The binder covered a loop-rich surface of an HTH gntR-type domain-containing protein from Streptosporangiales. Two loops full of proline and glycine formed most of the site, offering exposed backbone for hydrogen bonds and proline rings for packing. Nearby strands and a turn between helices later in the chain supplied further contacts.

Target sequence: MLNREGPTPFYKQIADVIAERIRSGDLPPGSPLPSEAQLVEEYRIARTTARRVARELRDLGLAYTVQGEGTFVGEPGPPRNQRKIPRYQEIATEVAERIRRGELPPNRPIPSEQGLIDQYGVSKVTARQAVQRLRQEGWVFTVPHRGTYPNEPEKWPK

Starting binder: DDDPPPRPISFRTALWMVDLLSGNPGLSPRNRRLIRRNLRYYYRYNRDDMHPKIGRHLRAVIRAAQ

This is the structural model for those sequences.
Amino acid sequence: MLNREGPTPFYKQIADVIAERIRSGDLPPGSPLPSEAQLVEEYRIARTTARRVARELRDLGLAYTVQGEGTFVGEPGPPRNQRKIPRYQEIATEVAERIRRGELPPNRPIPSEQGLIDQYGVSKVTARQAVQRLRQEGWVFTVPHRGTYPNEPEKWPK
Amino acid sequence: DDDPPPRPISFRTALWMVDLLSGNPGLSPRNRRLIRRNLRYYYRYNRDDMHPKIGRHLRAVIRAAQ
């Protein structure tokens, strides 16, 4: 039920409608979302408002954008048909980016090997290899019986 | 047929697909087909590094969805 005059911004109301279609499986993971132009046409909104709808869905974790291809339901995985990068290296790169962005602060441990298994669905060997790669590259250090921690920024690889 | 090709997805999205196939009998035949196909692609692409319990579960769900 959409209401341009209500207390909730119209772009959020549209995003909530689309989010419900996503959660119900009517717009299944991996499928394209309506384009900005389709949103403009369907909802009679400005293109900037259509961009805010897409951004809201991304902020909710329900959608992602692939430059030059569009916006899709779900979260992206590693690109297909590129150089075959070992899974442990992909995970290490993702964790390193979280460290660089401050999402994993130095005073708290990074996800344990079990945490990585739970987050990525990988084998114990793959999770262990990811942590070893992070340590080898200078992103983290391990404190026995406490966990593995991000290094201070001065020690990060260039 | 104008079905979109399978896309690379995260583990979290794969689990979400499992939940839809297992728990939503109201999925349209088209959407069930799209989800099953994308989940099969995810399994085949990731099986070498996948936790064994997760691999068994994915295979069971994909087969059951036909």

All structures and binding outcomes described here were computed, and none was measured. Each variant was built on the template, meaning the best design up to that point. Residues belong to the binder unless identified as the target's.

## Variant 1: four loop positions

In p.Pro4Trp + p.Pro8Phe + p.Asn24Thr + p.His51Leu, the replaced residues had all touched the target. Pro4 lay against target Pro32, while the others hydrogen-bonded to the backbone of target Gly77, Ser24 and Gly121, respectively. Predicted affinity was far lower. No reliable binding pose emerged, so no single mutation could be blamed.

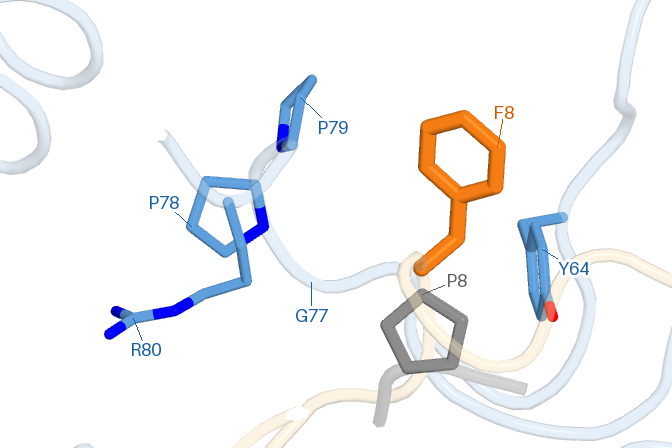
The p.Pro8Phe site near target Gly77, Pro78 and Arg80, with the old side chain gray, the new one orange and target residues blue. These views use one predicted model apiece and draw its polar contacts as dashes; some don't hold up in repeat predictions, and the text doesn't count them.

## Variant 2: positions 8, 9, 41 and 51

Next came p.Pro8Tyr + p.Ile9Phe + p.Tyr41His + p.His51Asn. Pro8 and Tyr41 had leaned on target Arg80, Ile9 had grazed the same loop, and His51 had bonded to target Gly121. Predicted affinity was essentially unchanged, and the template stayed. Tyr8 and Asn51 kept their backbone hydrogen bonds. Phe9 met target Pro29 and Gly30, perhaps offsetting the loss of position 41's contact and of Arg7's bond to target Tyr64.

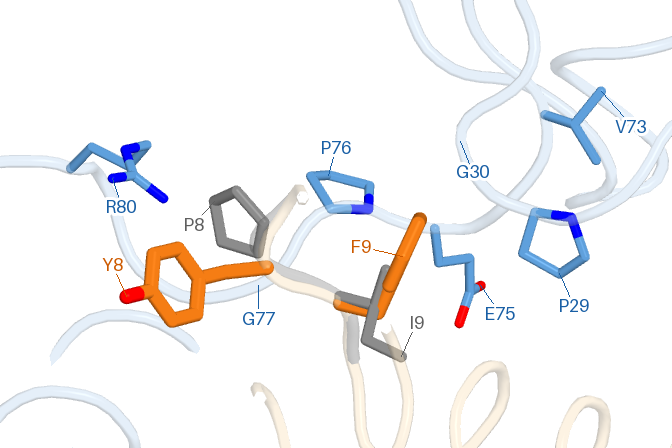
Mutations p.Pro8Tyr + p.Ile9Phe beside target Pro29, Gly30, Gly77 and Arg80.

## Variant 3: position 31

The mutation p.Asn31Thr replaced an asparagine that hydrogen-bonded to the backbone of target Gly25 and Asp26 and rested on target Pro28. Predicted affinity decreased sharply. Thr31 kept the packing but neither bond, and Arg7's bond to target Tyr64 also went. Threonine was probably too short to reach where the amide had.

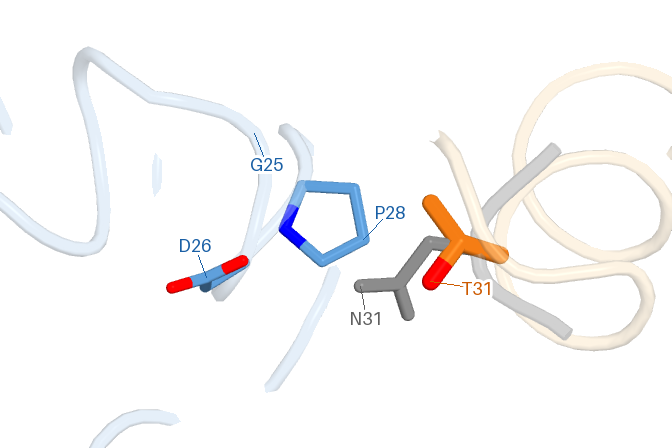
The p.Asn31Thr site with target Gly25, Asp26 and Pro28.

## Variant 4: positions 8, 16 and 50

This variant carried p.Pro8Trp + p.Trp16Gln + p.Met50Leu. Pro8 had bonded to target Gly77, Trp16 had nestled among target Ile22, Pro29, Val73 and Gly74, and Met50 had been peripheral. It was far inferior by the score and could not be placed confidently. Losing the indole's nonpolar surface was a plausible cause, though not an isolated one.

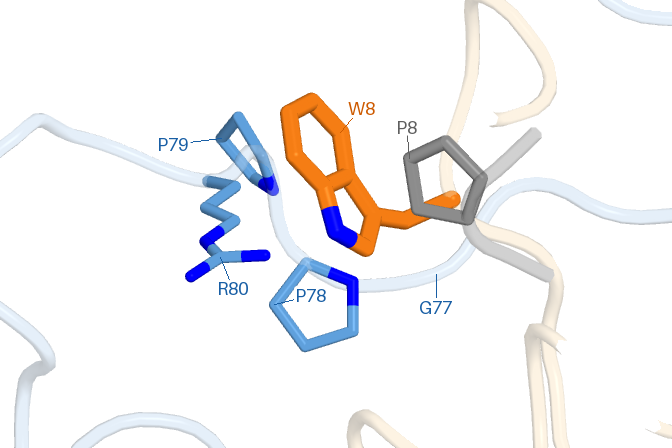
Mutation p.Pro8Trp beside target Gly77 through Arg80.

## Variant 5: positions 9, 11 and 13

Before p.Ile9Gly + p.Phe11Thr + p.Thr13Phe, Ile9 had made only glancing contact, Phe11 had covered target Tyr120 and Gly121, and Thr13 had touched target Pro29 and bonded to the backbone of target Glu75. The set was expected to hurt greatly. No dependable pose remained; lost aromatic packing or crowding at position 13 may have contributed.

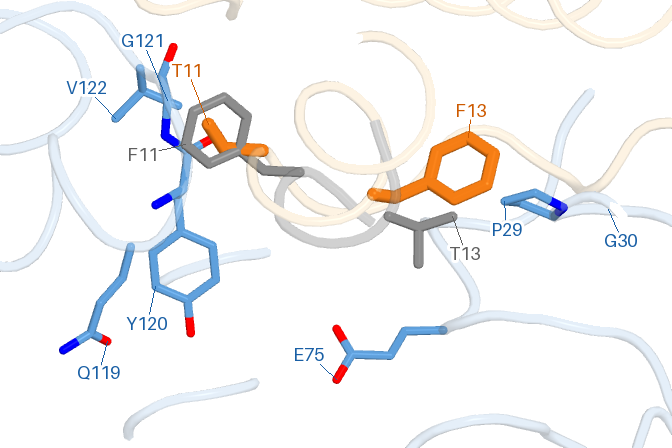
Mutations p.Phe11Thr + p.Thr13Phe laid onto the template's pose, near target Pro29, Glu75 and Tyr120.

## Variant 6: positions 10, 12 and 49

The combination p.Ser10Thr + p.Arg12Gly + p.Asp49Pro altered polar contacts. Ser10 and Arg12 had held target Glu75 through hydrogen bonds and a salt bridge, and Asp49 had bonded to target Ser123 and Thr126. Predicted affinity was much lower, with the pose uncertain. Glycine cannot form a salt bridge and proline lacks a backbone NH, either of which might have mattered.

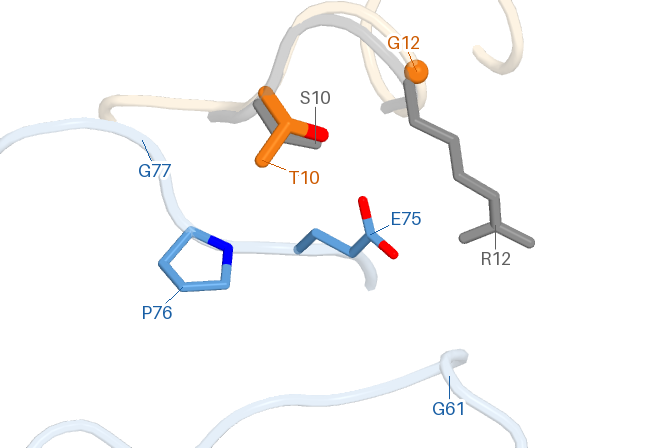
Mutations p.Ser10Thr + p.Arg12Gly laid onto the template's pose, near target Gly61 and Glu75.

## Variant 7: positions 8, 11 and 50

In p.Pro8Leu + p.Phe11His + p.Met50Tyr, the proline had contacted target Gly77, Pro78 and Arg80, and the phenylalanine target Tyr120 and Gly121, in a turn the methionine only brushed. Predicted affinity decreased. His11 made no lasting contact, while Asp49 lost its bond to target Ser123 and Ile54 its packing against target Gly121. The more polar ring at position 11 may have loosened that whole patch.

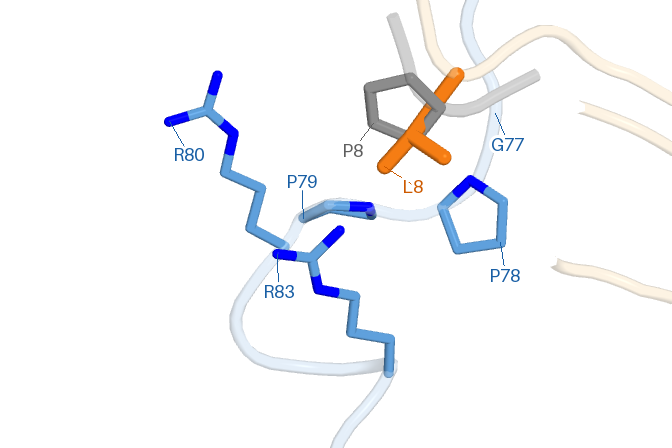
The p.Pro8Leu site with target Gly77, Pro78 and Arg80.

## Variant 8: positions 7, 9, 31 and 49

Then came p.Arg7Tyr + p.Ile9Gln + p.Asn31Tyr + p.Asp49Pro. Arg7 had paired with target Glu69, Ile9 had been marginal, and Asn31 and Asp49 had bonded to target backbone. The variant was far inferior by the score. Its pose was unresolved, although variant 3 suggested that losing Asn31 played a part.

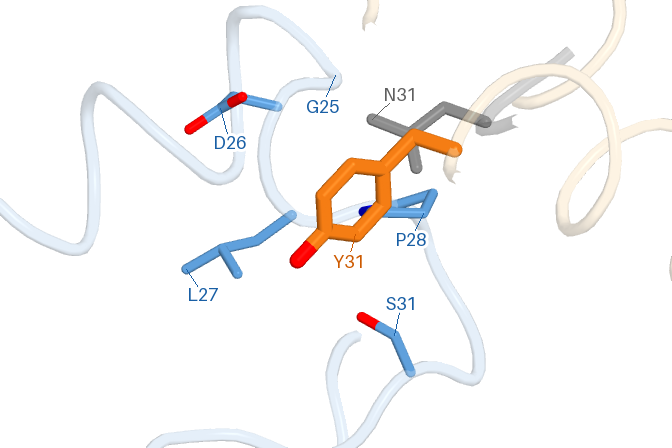
Mutation p.Asn31Tyr laid onto the template's pose, near target Gly25, Asp26 and Pro28.

## Variant 9: position 17

The mutation p.Met17Ala shortened a first-helix side chain that lay against target Pro29. Predicted affinity increased, and this became the template. Ala17 hardly reached that proline, but Ile35 now packed against it, while Arg7's bond to target Tyr64 was lost. Removing bulk probably let the helices settle around the ring.

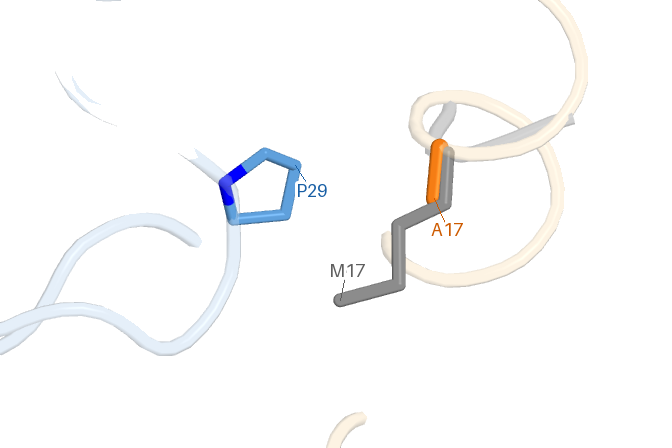
Mutation p.Met17Ala facing target Pro29.

## Variant 10: position 7

With p.Arg7Thr, the binder exchanged an arginine that formed a salt bridge with target Glu69 and lay along target Phe72. Predicted affinity was far lower. Thr7 bonded to the backbone of target Gly30 instead, and contacts appeared elsewhere, but these apparently could not replace a long, positively charged side chain.

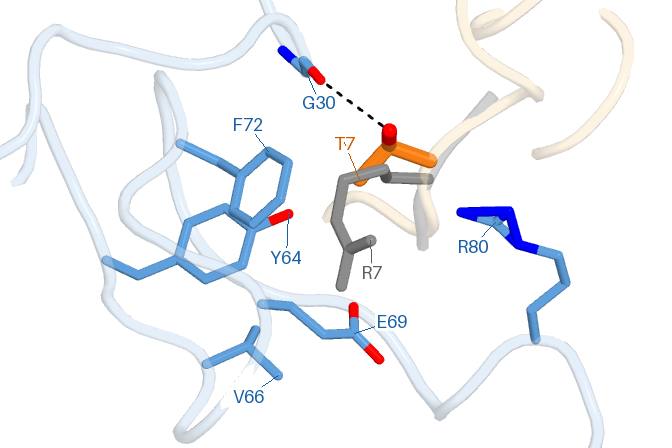
The p.Arg7Thr site with target Gly30, Glu69 and Phe72.

## Variant 11: positions 9, 34 and 38

The conservative set p.Ile9Val + p.Leu34Ile + p.Asn38Gln changed residues that only skimmed the target's proline-rich loops. It was superior by the score, and all three mutations were carried forward. Ile34 now packed against target Pro28, Thr13 against target Pro29 and Pro4 against target Ser31, while Val9 and Gln38 stayed marginal. A closer fit around the prolines seemed likely, though no mutation could be credited alone.

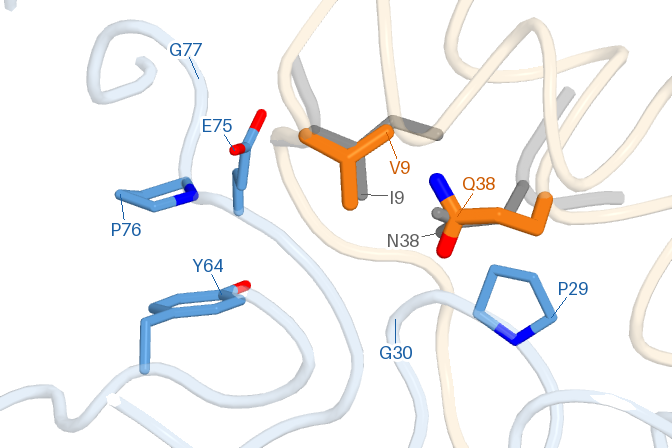
Mutations p.Ile9Val + p.Asn38Gln near target Pro29, Gly30 and Glu75.

## Variant 12: positions 9, 11 and 20

In p.Val9Ser + p.Phe11Asp + p.Leu20Asn, nonpolar residues became polar. Val9 had been peripheral, Phe11 had covered target Tyr120 and Gly121, and Leu20 target Ser24, Gly25 and Pro29. Predicted affinity decreased steeply. No trustworthy pose was found, plausibly because hydrophobic packing was stripped from separate patches at once.

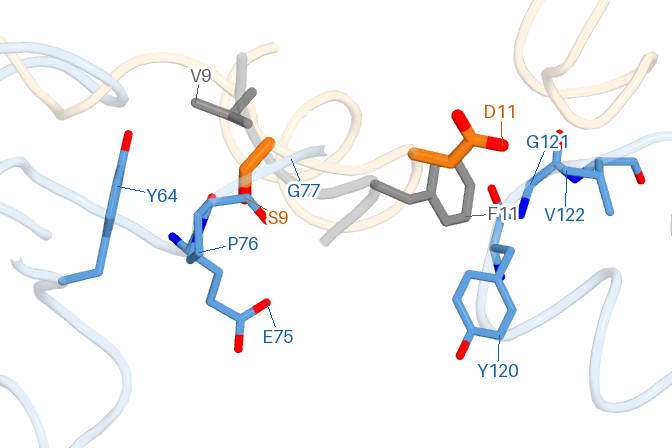
Mutations p.Val9Ser + p.Phe11Asp laid onto the template's pose, near target Glu75, Tyr120 and Gly121.

## Variant 13: positions 8, 10 and 12

The mutations p.Pro8Thr + p.Ser10Glu + p.Arg12Lys replaced the proline on target Gly77 and two partners of target Glu75. They were expected to hurt severely. Thr8 gained hydrogen bonds to target Pro78, but the side-chain bond and salt bridge to target Glu75 vanished, as did Arg7's salt bridge. Placing Glu10 beside a target carboxylate probably added repulsion.

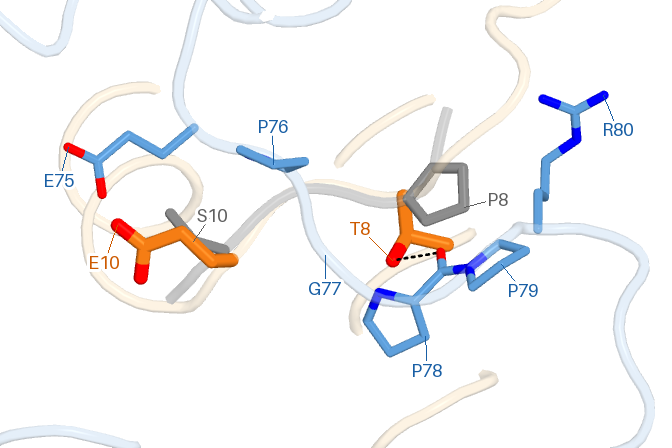
Mutations p.Pro8Thr + p.Ser10Glu beside target Glu75, Gly77 and Pro78.

## Variant 14: position 15

The mutation p.Leu15Arg changed a first-helix residue with no consistent target contact. Predicted affinity stayed about level, and the template was retained. Arg15 only grazed target Asp118, apparently too loosely for a useful ion pair, and Tyr45 lost its contact with target Arg83.

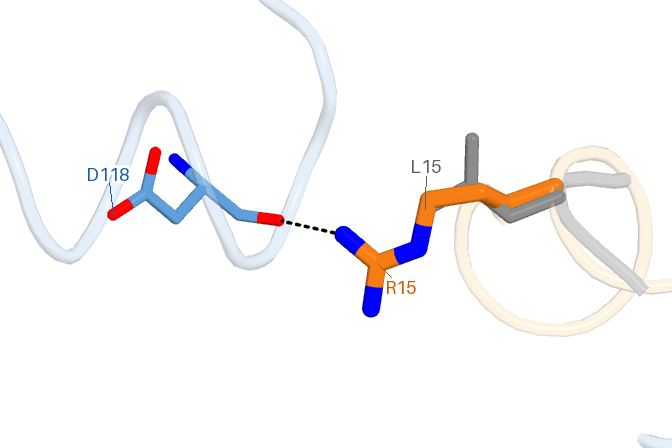
Mutation p.Leu15Arg near target Asp118.

## Variant 15: positions 12, 27, 31 and 45

The residues replaced in p.Arg12Lys + p.Leu27His + p.Asn31His + p.Tyr45Trp had engaged target Glu75, Gly25, Pro28 and Arg83, respectively. Predicted affinity was much lower. There was no reliable pose to inspect, but the polar contacts of Arg12 and Asn31 were plausible casualties.

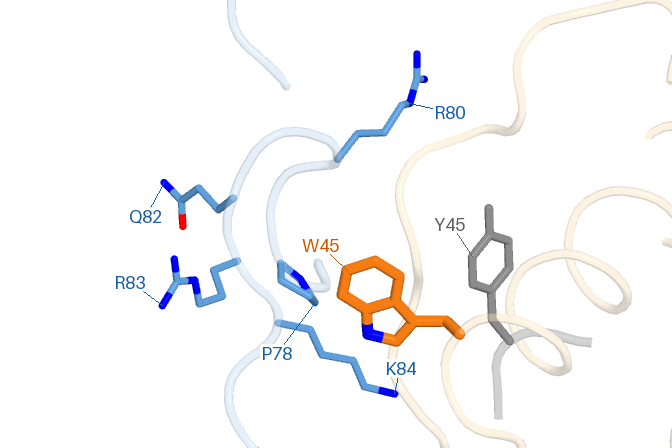
The p.Tyr45Trp site with target Pro78, Arg80 and Arg83.

## Variant 16: positions 8, 10 and 27

In p.Pro8Phe + p.Ser10His + p.Leu27Ser, the old residues had contacted target Gly77, Glu75 and Gly25, in that order. The result was far inferior by the score. Backbone bonds at positions 8 and 10 survived, but His10 lacked serine's side-chain bond, Ser27 lost leucine's packing, and Asn24 released target Ser24. Losses along both target loops may have added up.

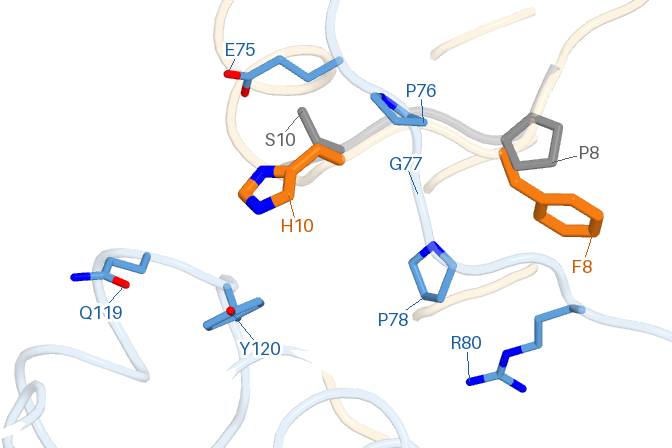
Mutations p.Pro8Phe + p.Ser10His beside target Glu75, Gly77 and Arg80.

## Variant 17: positions 19, 45, 48 and 58

Of the residues changed by p.Asp19Glu + p.Tyr45Glu + p.Asp48Ala + p.Leu58Phe, only Tyr45 had a steady partner, target Arg83. Predicted affinity was higher, and the variant became the template. Glu45 sat loosely near target Arg80 and Arg83, the other three remained off the interface, and Trp16 traded target Leu62 for target Arg23. Charge complementarity may have helped, but the contacts did not clearly explain the gain.

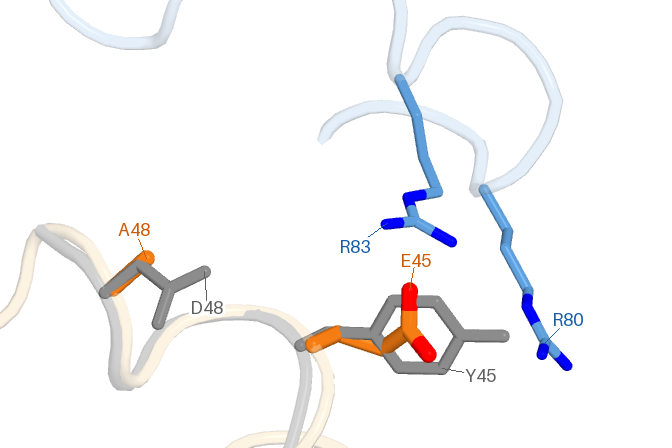
Mutations p.Tyr45Glu + p.Asp48Ala with target Arg80 and Arg83.

## Variant 18: positions 17, 18 and 41

Before p.Ala17Met + p.Val18Ala + p.Tyr41His, Ala17 had come to rest on target Pro29, Val18 had no regular partner, and Tyr41 had brushed target Arg80. Predicted affinity decreased. Met17 touched the same proline and Trp16 gained packing, but Thr13 lost its packing and Arg12 its bond to target Gly61. Consistent with variant 9, methionine may have acted as a wedge.

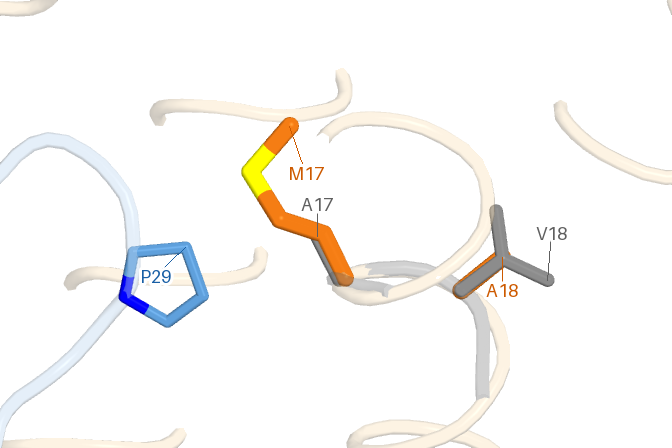
Mutations p.Ala17Met + p.Val18Ala with target Pro29.

## Variant 19: position 9

The mutation p.Val9Phe enlarged a loop residue that lightly touched target Gly30, Tyr64 and Glu75 through Gly77. Predicted affinity was far lower. Phe9 pressed against target Pro29 and Gly30, and its neighbors gained contacts, but Thr13 and Ala17 both came off that proline. The ring probably displaced the first helix. Phenylalanine had been tolerated in variant 2, perhaps because that design, with Met17 and different accompanying mutations, sat less snugly there.

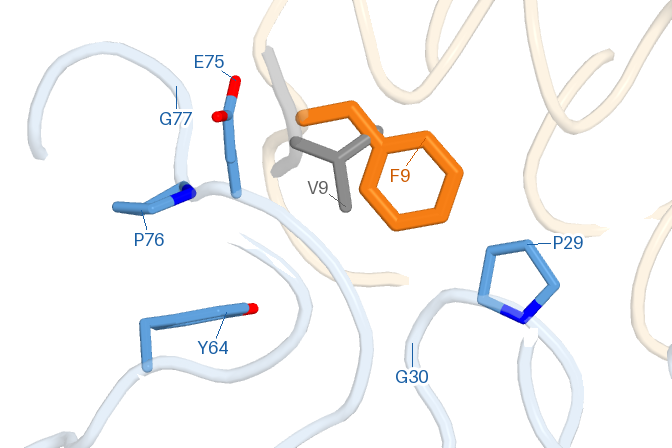
Mutation p.Val9Phe near target Pro29, Gly30, Tyr64 and Glu75.

## The resulting design

The best design was variant 17, whose predicted affinity was far higher than the starting binder's and whose interface was modelled with confidence. It carried p.Ile9Val + p.Met17Ala + p.Asp19Glu + p.Leu34Ile + p.Asn38Gln + p.Tyr45Glu + p.Asp48Ala + p.Leu58Phe.

Final binder: DDDPPPRPVSFRTALWAVELLSGNPGLSPRNRRIIRRQLRYYYRENRADMHPKIGRHFRAVIRAAQ

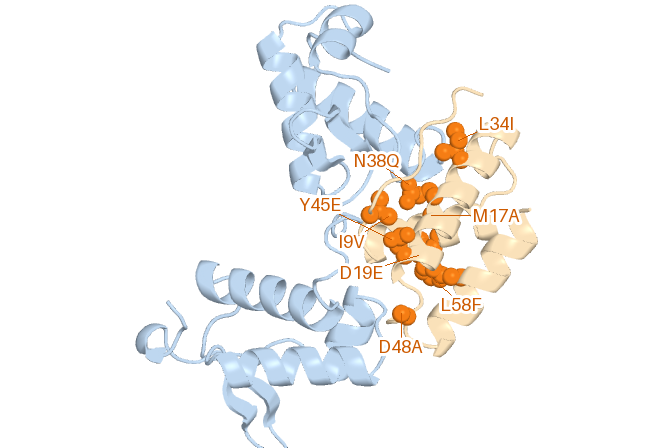
The final complex, with the target pale blue, the binder pale orange and side chains that differ from the start shown as orange spheres.

## What this target wants from a binder

The predictions favored a close, largely nonpolar fit around target Pro28 and Pro29, with a small residue at binder position 17, a compact one at 9, and Thr13, Leu20, Ile34 and Ile35 surrounding the rings. Single mutations also supported two polar anchors: the long, positive Arg7 for target Glu69, and the amide of Asn31 for the backbone at target Gly25.

Evidence for the other positions came from combined mutations and was less certain. It favored a small hydroxyl at 10 and arginine at 12 to hold target Glu75, aromatic residues at 11 and 16, leucine at 27, and Asp49 bonding to target Ser123 and Thr126. Positions 8 and 51 supplied backbone hydrogen bonds that could survive a change of side chain.

The predictions disfavored bulk at 17, phenylalanine at 9 once the fit had tightened, and shorter replacements for Arg7 or Asn31. Variants that disturbed the partners of target Glu75, or put polar side chains at 11, 16, 20 or 27, also had lower predicted affinity.